Researcher: The target is ATP--cobalamin adenosyltransferase from Sulfolobales.

Target sequence: MKWFTGTGDSGKTFVPSEGNVWKYDEVVEALGDLDELNSLLGVVSSLYPEVKEILEEVQNDVFSISSEIAGFDMGFSNTEVEKLEKGIAKLDKELPPLNNFVLPGGSLPASFLHLSRAVCRRAERSVVKLYTQGKAKEVHVKYLNRLSSLLFVLALWVNLKTGHNNVVWKGRAHK

Starting minibinder: QKKVELTEEQKEFIDETAEAIKLALENGNSYKYYIMQFILGIMYIVPFTKEQFEYAKDKFLKIIKEFKNR

Computed backbone of the complex, before any changes:
Amino acid sequence: MKWFTGTGDSGKTFVPSEGNVWKYDEVVEALGDLDELNSLLGVVSSLYPEVKEILEEVQNDVFSISSEIAGFDMGFSNTEVEKLEKGIAKLDKELPPLNNFVLPGGSLPASFLHLSRAVCRRAERSVVKLYTQGKAKEVHVKYLNRLSSLLFVLALWVNLKTGHNNVVWKGRAHK
Amino acid sequence: QKKVELTEEQKEFIDETAEAIKLALENGNSYKYYIMQFILGIMYIVPFTKEQFEYAKDKFLKIIKEFKNR
Repeated sequence: MKWFTGTGDSGKTFVPSEGNVWKYDEVVEALGDLDELNSLLGVVSSLYPEVKEILEEVQNDVFSISSEIAGFDMGFSNTEVEKLEKGIAKLDKELPPLNNFVLPGGSLPASFLHLSRAVCRRAERSVVKLYTQGKAKEVHVKYLNRLSSLLFVLALWVNLKTGHNNVVWKGRAHK
Repeated sequence: QKKVELTEEQKEFIDETAEAIKLALENGNSYKYYIMQFILGIMYIVPFTKEQFEYAKDKFLKIIKEFKNR
């Protein structure tokens, strides 16, 4: 396989769902955001292998979403969202109560999980735009919304497991 | 569906992807990486027409469906 052929040097690319489009097309932007998200999850898995299994499952789900946006139906459904919800619940059972807002930080893998959460939210915005145009499914949006919650909870869990304190935002007092 | 004309490079890309999907399924590994690599390949390296893409998509879906119906 060649690693380059000059295809796309004009700033255009073929997307199966869209045809020949400029690389700034909203579909290409969303695919890039999702690719960036998956790349960051790979960084976390490399830094803290104990979360690799859960993150690889997420990476495969994100591949499915990307493939559907590009025009390859993968049968992506609420089943994948439910798996995230169960994962959040399991992690939450191991966490102490959280009484304050948390700043992104702590251990290096937790910090990258918070970065991944932020990138996930940007990818969600890109996919929401496609959804309003009929180019993505509601379940894609729902999954990415839930995924940002999973990444937040997982960051807290990783700090707990590695003996790091979560960084607490010292805003107004809790009631 | 055998009405689609393919170049040798396109045939090779489809066959390599189909084999990778089949091996992933047989070994209990994810095939989804290979679907996305195929899509990236046709976007940037080996251009396809929509008809050629649909032919490849049907082939990959058939492989996946047969394994999921076990």

Modeller: Every structure and outcome here is computed, with nothing measured in a lab.

Researcher: The first step is Met43Asn, in the binder's second helix. Met43 rests against the target's Leu31, and its backbone hydrogen-bonds to Thr13. Could the edit cost the binder some grip?

Modeller: Yes, the predicted grip loosens, so the starting design remains the running best. No reliable bound arrangement emerges, but a short, polar asparagine probably cannot replace methionine's greasy contact with Leu31.

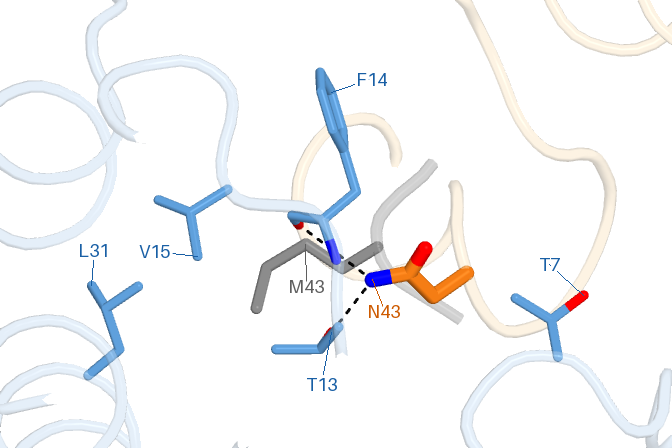
Met43Asn, with the old side chain gray, the new one orange, and target residues including Thr13 and Leu31 blue. Here and below, any dashes link polar atoms that lie close in one sampled model; the text follows the consensus of the predictions, so the two can differ.

Researcher: Ile45, in the same helix, hydrogen-bonds through its backbone to the target's Thr5. Is Ile45Lys beneficial, detrimental or neutral?

Modeller: Beneficial, by a large predicted margin, and it joins the running best. Lys45 makes backbone hydrogen bonds to the target's Thr5 and Thr7, lies against Met1 and Trp3, and bonds to the backbone of Lys2. Its long, amine-tipped side chain seems to help secure the target's N-terminal stretch.

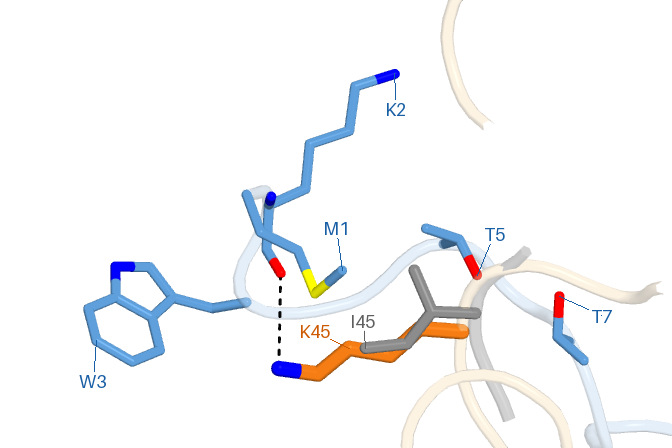
Ile45Lys with target residues Met1, Lys2, Trp3, Thr5 and Thr7.

Researcher: Leu40, also in the second helix, has no lasting contact with the target. What affinity change is expected for Leu40Lys?

Modeller: A predicted increase, so the edit is carried forward. Lys40 forms a salt bridge with the target's Asp35. That pairing of opposite charges, which leucine cannot offer, is the likely source of the gain.

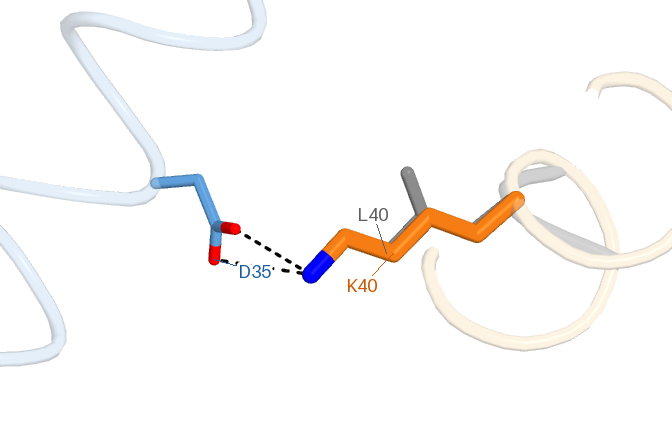
Leu40Lys with the target's Asp35.

Researcher: Lys57, in the binder's third helix, leans on the target's Phe72. Should I prioritize Lys57Glu?

Modeller: No, predicted binding falls, and lysine stays. Glu57 still touches Phe72, while the binder's Tyr31 loses contact with the target's Met74. Giving up a positive charge near the target's Asp73 may be unfavorable, though the contacts don't establish that.

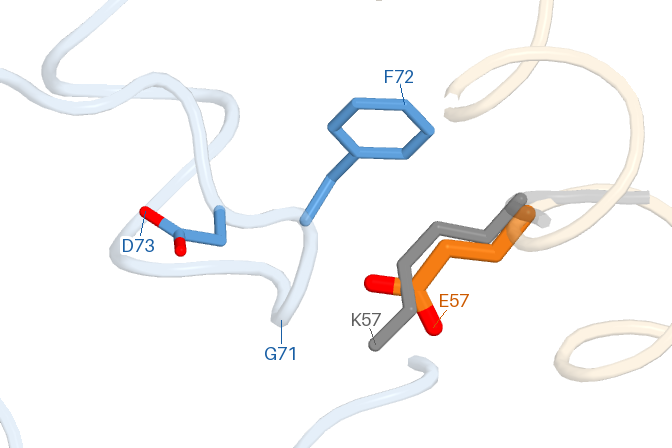
Lys57Glu with target residues Gly71, Phe72 and Asp73.

Researcher: Glu9, in the binder's first helix, has no consistent target partner. True or false: Glu9Asp changes binding very little compared with the running best.

Modeller: True, as modelled, and the edit is not kept. Aspartate finds no steady partner either, so shortening this acidic side chain probably leaves the interface alone.

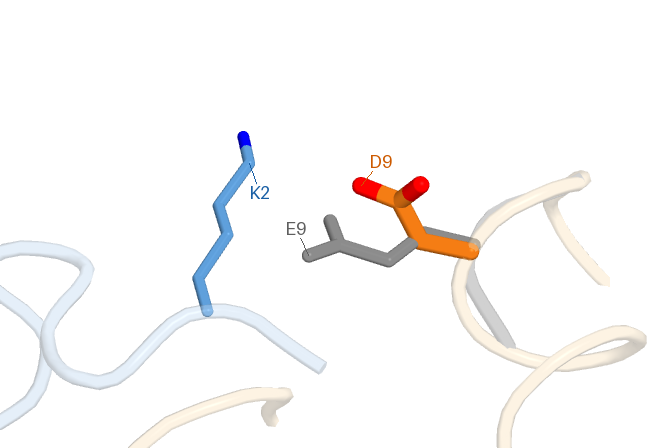
Glu9Asp with the target's Lys2.

Researcher: Phe53, in the third helix, nestles against the target's Pro16, Gly71 and Phe72. Is binding lost with Phe53Leu?

Modeller: Yes, predicted binding declines sharply, so Phe53 stays. The variant cannot be placed on the target with confidence. Leucine is hydrophobic too, which suggests that this spot needs the breadth and flat face of an aromatic ring.

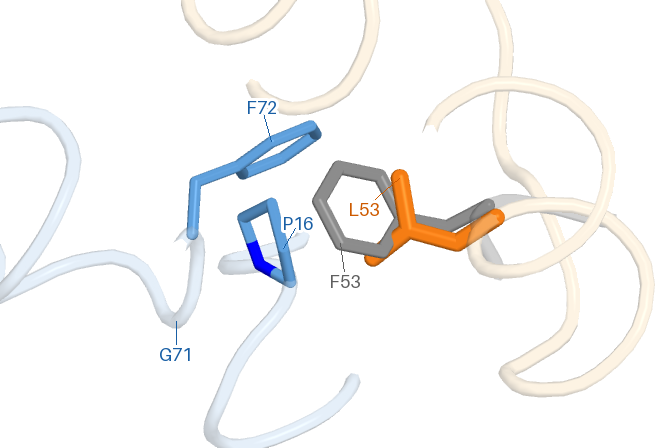
Phe53Leu with target residues Pro16, Gly71 and Phe72.

Researcher: Back at the binder's Glu9, with no stable target contact, could Glu9Val weaken the grip?

Modeller: No, the modelled grip stays about as before, and the running best is unchanged. Valine also makes no lasting contact. Neither charge nor shape seems to matter much here.

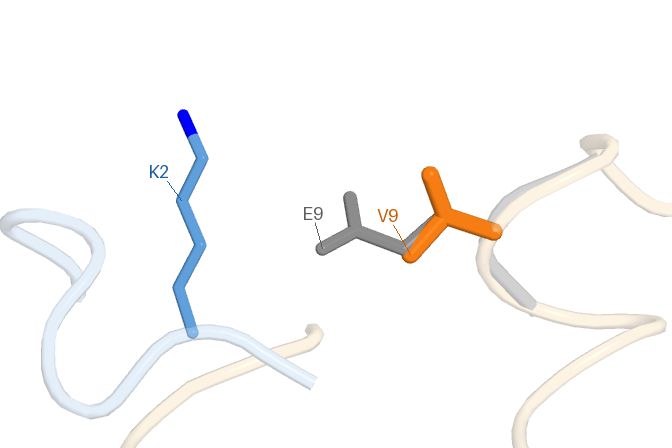
Glu9Val with the target's Lys2.

Researcher: Lys57Phe replaces the third-helix lysine that lies against the target's Phe72. Which label fits: beneficial, detrimental or neutral?

Modeller: Detrimental, strongly so in the prediction, and it is dropped. Phe57 still meets Phe72, and the binder's Pro47 gains contact with the target's Thr7. However, the binder's Lys32 leaves the target's Asn60, and its Lys45 and Lys50 lose their hydrogen bonds to the target backbone at Lys2 and Pro16. Since glutamate also fares worse, lysine's charge or flexibility may matter beyond simply touching Phe72.

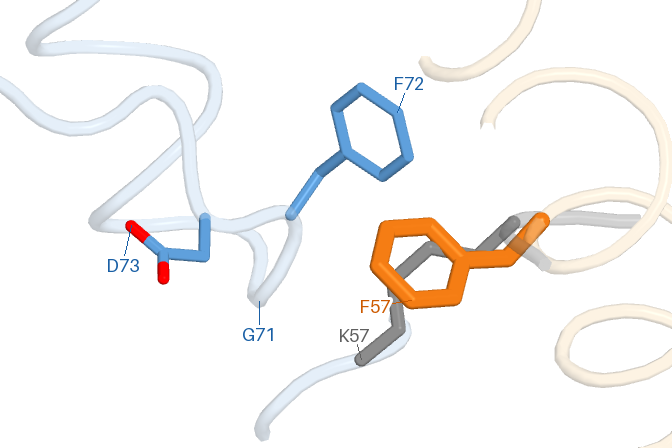
Lys57Phe with target residues Gly71, Phe72 and Asp73.

Researcher: In the running best, second-helix Lys45 touches the target's Trp3, bonds to the Lys2 backbone, and uses its own backbone to hold Thr5 and Thr7. How is affinity expected to change with Lys45Glu?

Modeller: It is expected to decrease, so lysine is retained. Glu45 keeps the backbone bonds to Thr5 and Thr7 but loses Lys2 and Trp3. This suggests that the lysine side chain itself contributes.

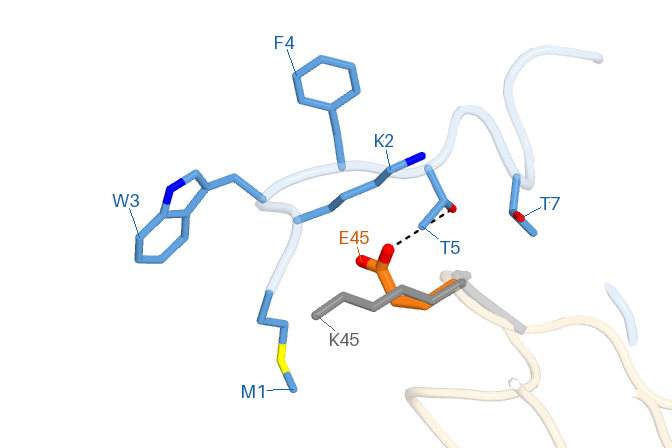
Lys45Glu with target residues including Lys2, Trp3, Thr5 and Thr7.

Researcher: Phe48, in a binder loop, only grazes the target's Phe14. Should Phe48Met be high on my list to make?

Modeller: No, computed binding falls, and the edit is set aside. Met48 likewise just brushes Phe14. The binder's Pro47 picks up the target's Thr7, while its Tyr31 loses the target's Met74. The local contacts don't explain the decline, though the ring might support the loop's shape.

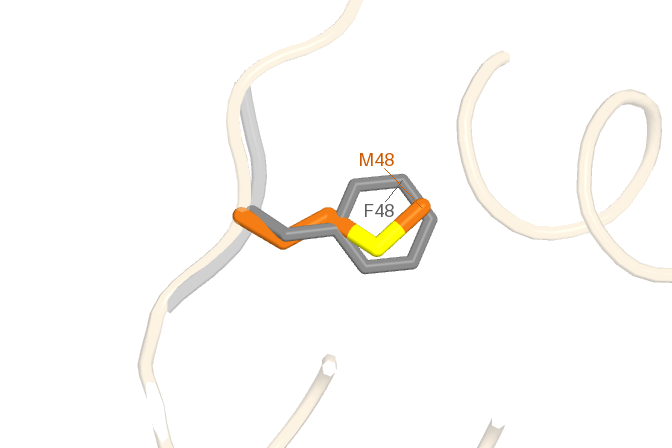
Phe48Met, with no target residue near enough to be drawn.

Researcher: Met36, in the second helix, sits against the target's Phe63 and Ser66. True or false: Met36Thr makes little difference to binding.

Modeller: False; predicted binding deteriorates, so the running best stands. Thr36 touches Phe63 and hydrogen-bonds to its backbone and to the target's Ser67, but no longer rests on Ser66. The new bonds apparently don't compensate for a shorter side chain filling less space.

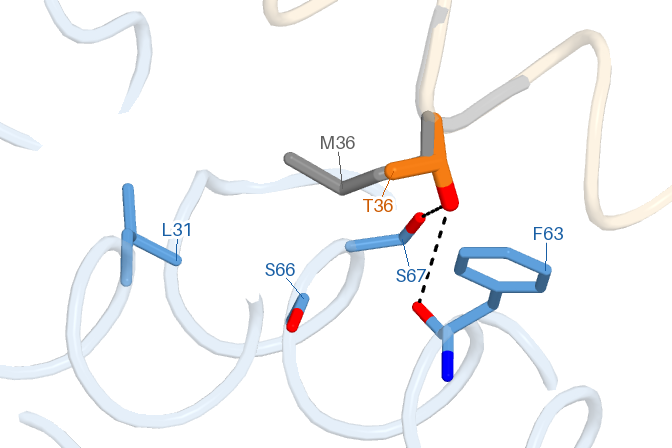
Met36Thr with target residues Leu31, Phe63, Ser66 and Ser67.

Researcher: Phe53Gly changes the third-helix residue that meets the target's Pro16, Gly71 and Phe72. Is binding lost?

Modeller: Yes, modelled binding declines steeply, and the edit is discarded. There is no trustworthy bound structure to inspect. Glycine removes the side chain and can destabilize a helix, but since leucine also does badly, the missing ring is the simpler inference.

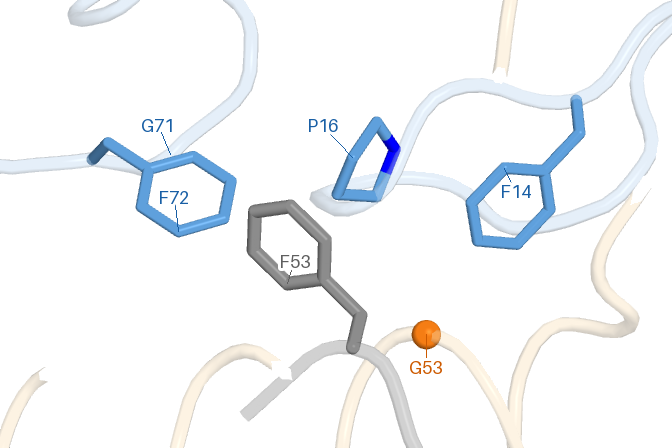
Phe53Gly with target residues Phe14, Pro16, Gly71 and Phe72.

Researcher: Leu61, further along the third helix, also contacts the target's Phe72. Could Leu61Phe cost some grip?

Modeller: Yes, the computed grip loosens, so leucine stays. Phe61 reaches the target's Asp73 as well as Phe72, but the binder's Tyr31 loses the target's Met74, and its Lys50 loses the bond to Pro16. The bulkier ring may disturb how the helix sits.

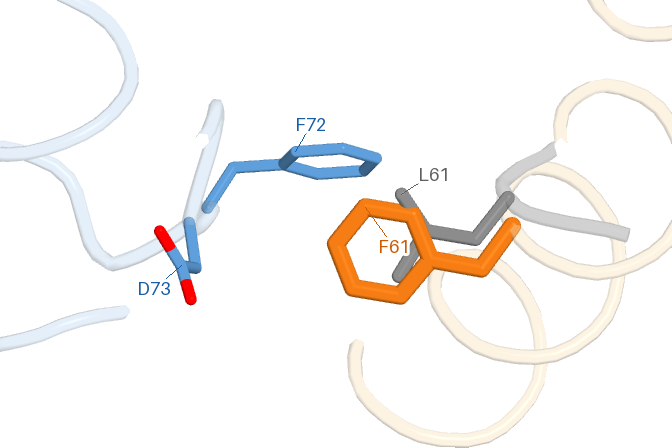
Leu61Phe with target residues Phe72 and Asp73.

Researcher: Lys50, in the third helix, hydrogen-bonds to the backbone of the target's Pro16. Would you call Lys50His beneficial, detrimental or neutral?

Modeller: Detrimental, with a large predicted loss, and it is not adopted. The binder shifts, and His50 lies against the target's Tyr24. Binder residues Lys32 and Ile42 come away from the target's Asn60 and Phe14, and Met43 loses its backbone bond to Thr13. Histidine probably lacks the reach for a bond that helps position the binder.

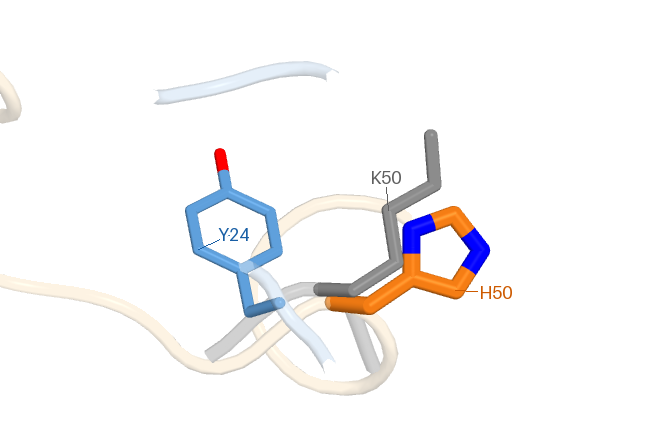
Lys50His with the target's Tyr24, the old binder overlaid on the new pose.

Researcher: Returning to second-helix Met36, which touches the target's Phe63 and Ser66, what is the expected affinity change for Met36Tyr?

Modeller: A predicted increase, making this the running best. Tyr36 keeps both partners and also presses against the target's Asp35 and hydrogen-bonds to it. The gain comes despite the binder's Tyr31 losing the target's Met74 and its Lys32 losing a bond to Ser64. The ring likely fills space that threonine cannot, while carrying a hydroxyl out to the aspartate.

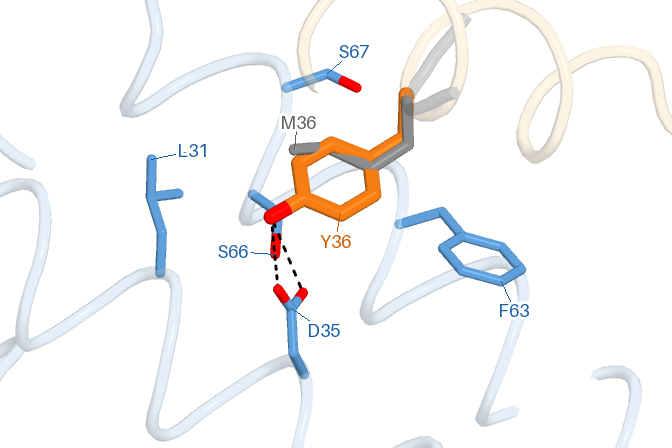
Met36Tyr with target residues including Asp35, Phe63 and Ser66.

Researcher: Leu61Lys replaces the third-helix leucine resting on the target's Phe72. Does it deserve priority?

Modeller: No, predicted binding falls a long way, and Leu61 is kept. Lys61 only skims the target's Gly71, and the binder moves. Its Glu9, Tyr31 and Lys40 gain packing against the target's Thr5, Met74 and Asp35, respectively, while its Lys32, Ile35 and Ile42 lose Asn60, Met74 and Phe14. A charge probably suits the hydrophobic cluster around Phe72 poorly.

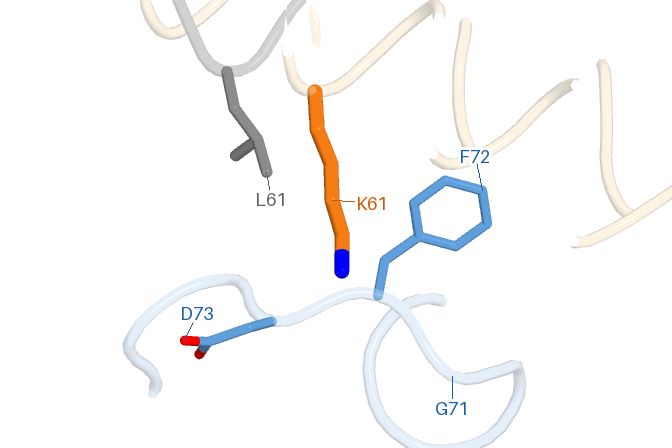
Leu61Lys with target residues Gly71, Phe72 and Asp73.

Researcher: Tyr33, in the second helix, lies on the target's Phe63. True or false: Tyr33Arg leaves binding close to that of the running best.

Modeller: True, according to the prediction, so tyrosine stays. Arg33 also lies on Phe63, and its long chain and flat tip may stand in for the ring.

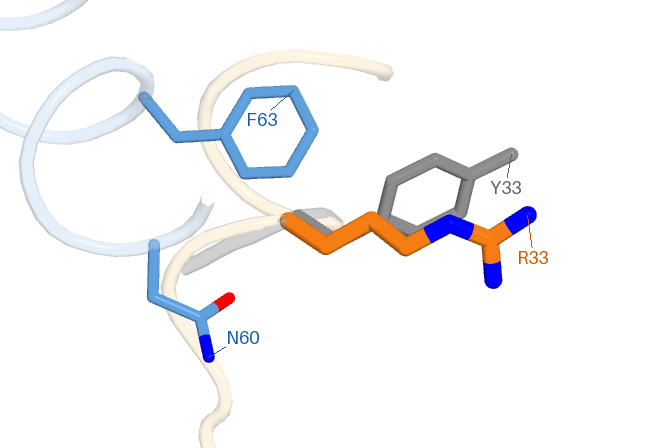
Tyr33Arg with target residues Asn60 and Phe63.

Researcher: Which design is best overall?

Modeller: The one carrying Ile45Lys, Leu40Lys and Met36Tyr. It is predicted to bind far better than the start, with a confidently modelled interface.

Final sequence: QKKVELTEEQKEFIDETAEAIKLALENGNSYKYYIYQFIKGIMYKVPFTKEQFEYAKDKFLKIIKEFKNR

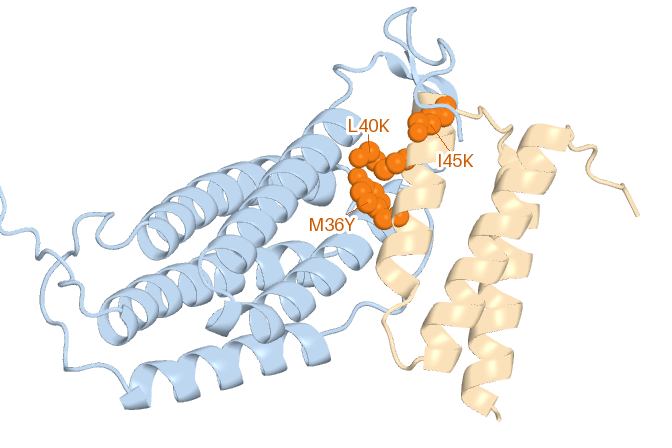
The whole final complex, with the target pale blue, the binder pale orange, and side chains that differ from the start as orange spheres.

Researcher: What does this target want from a binder?

Modeller: Along the binder's second helix, the predictions favor long side chains with suitable polar tips: tyrosine at 36 and lysine at 40 for the target's Asp35, and lysine at 45 for its N-terminal stretch. They also favor keeping hydrophobic Met43 against the target's Leu31.

On the third helix, they favor aromatic Phe53, flexible Lys57 and medium-sized, hydrophobic Leu61 around the target's Phe72, with Lys50 reaching the target backbone at Pro16. In the binder's loop, phenylalanine is preferred to methionine at 48. Position 9 tolerates aspartate or valine, and 33 tolerates arginine.

The predictions argue against shorter side chains at 36, 43, 50 and 53, glutamate at 45 or 57, phenylalanine at 57 or 61, and lysine at 61. A new local contact is not enough by itself, so each edit needs judging by how the whole interface responds.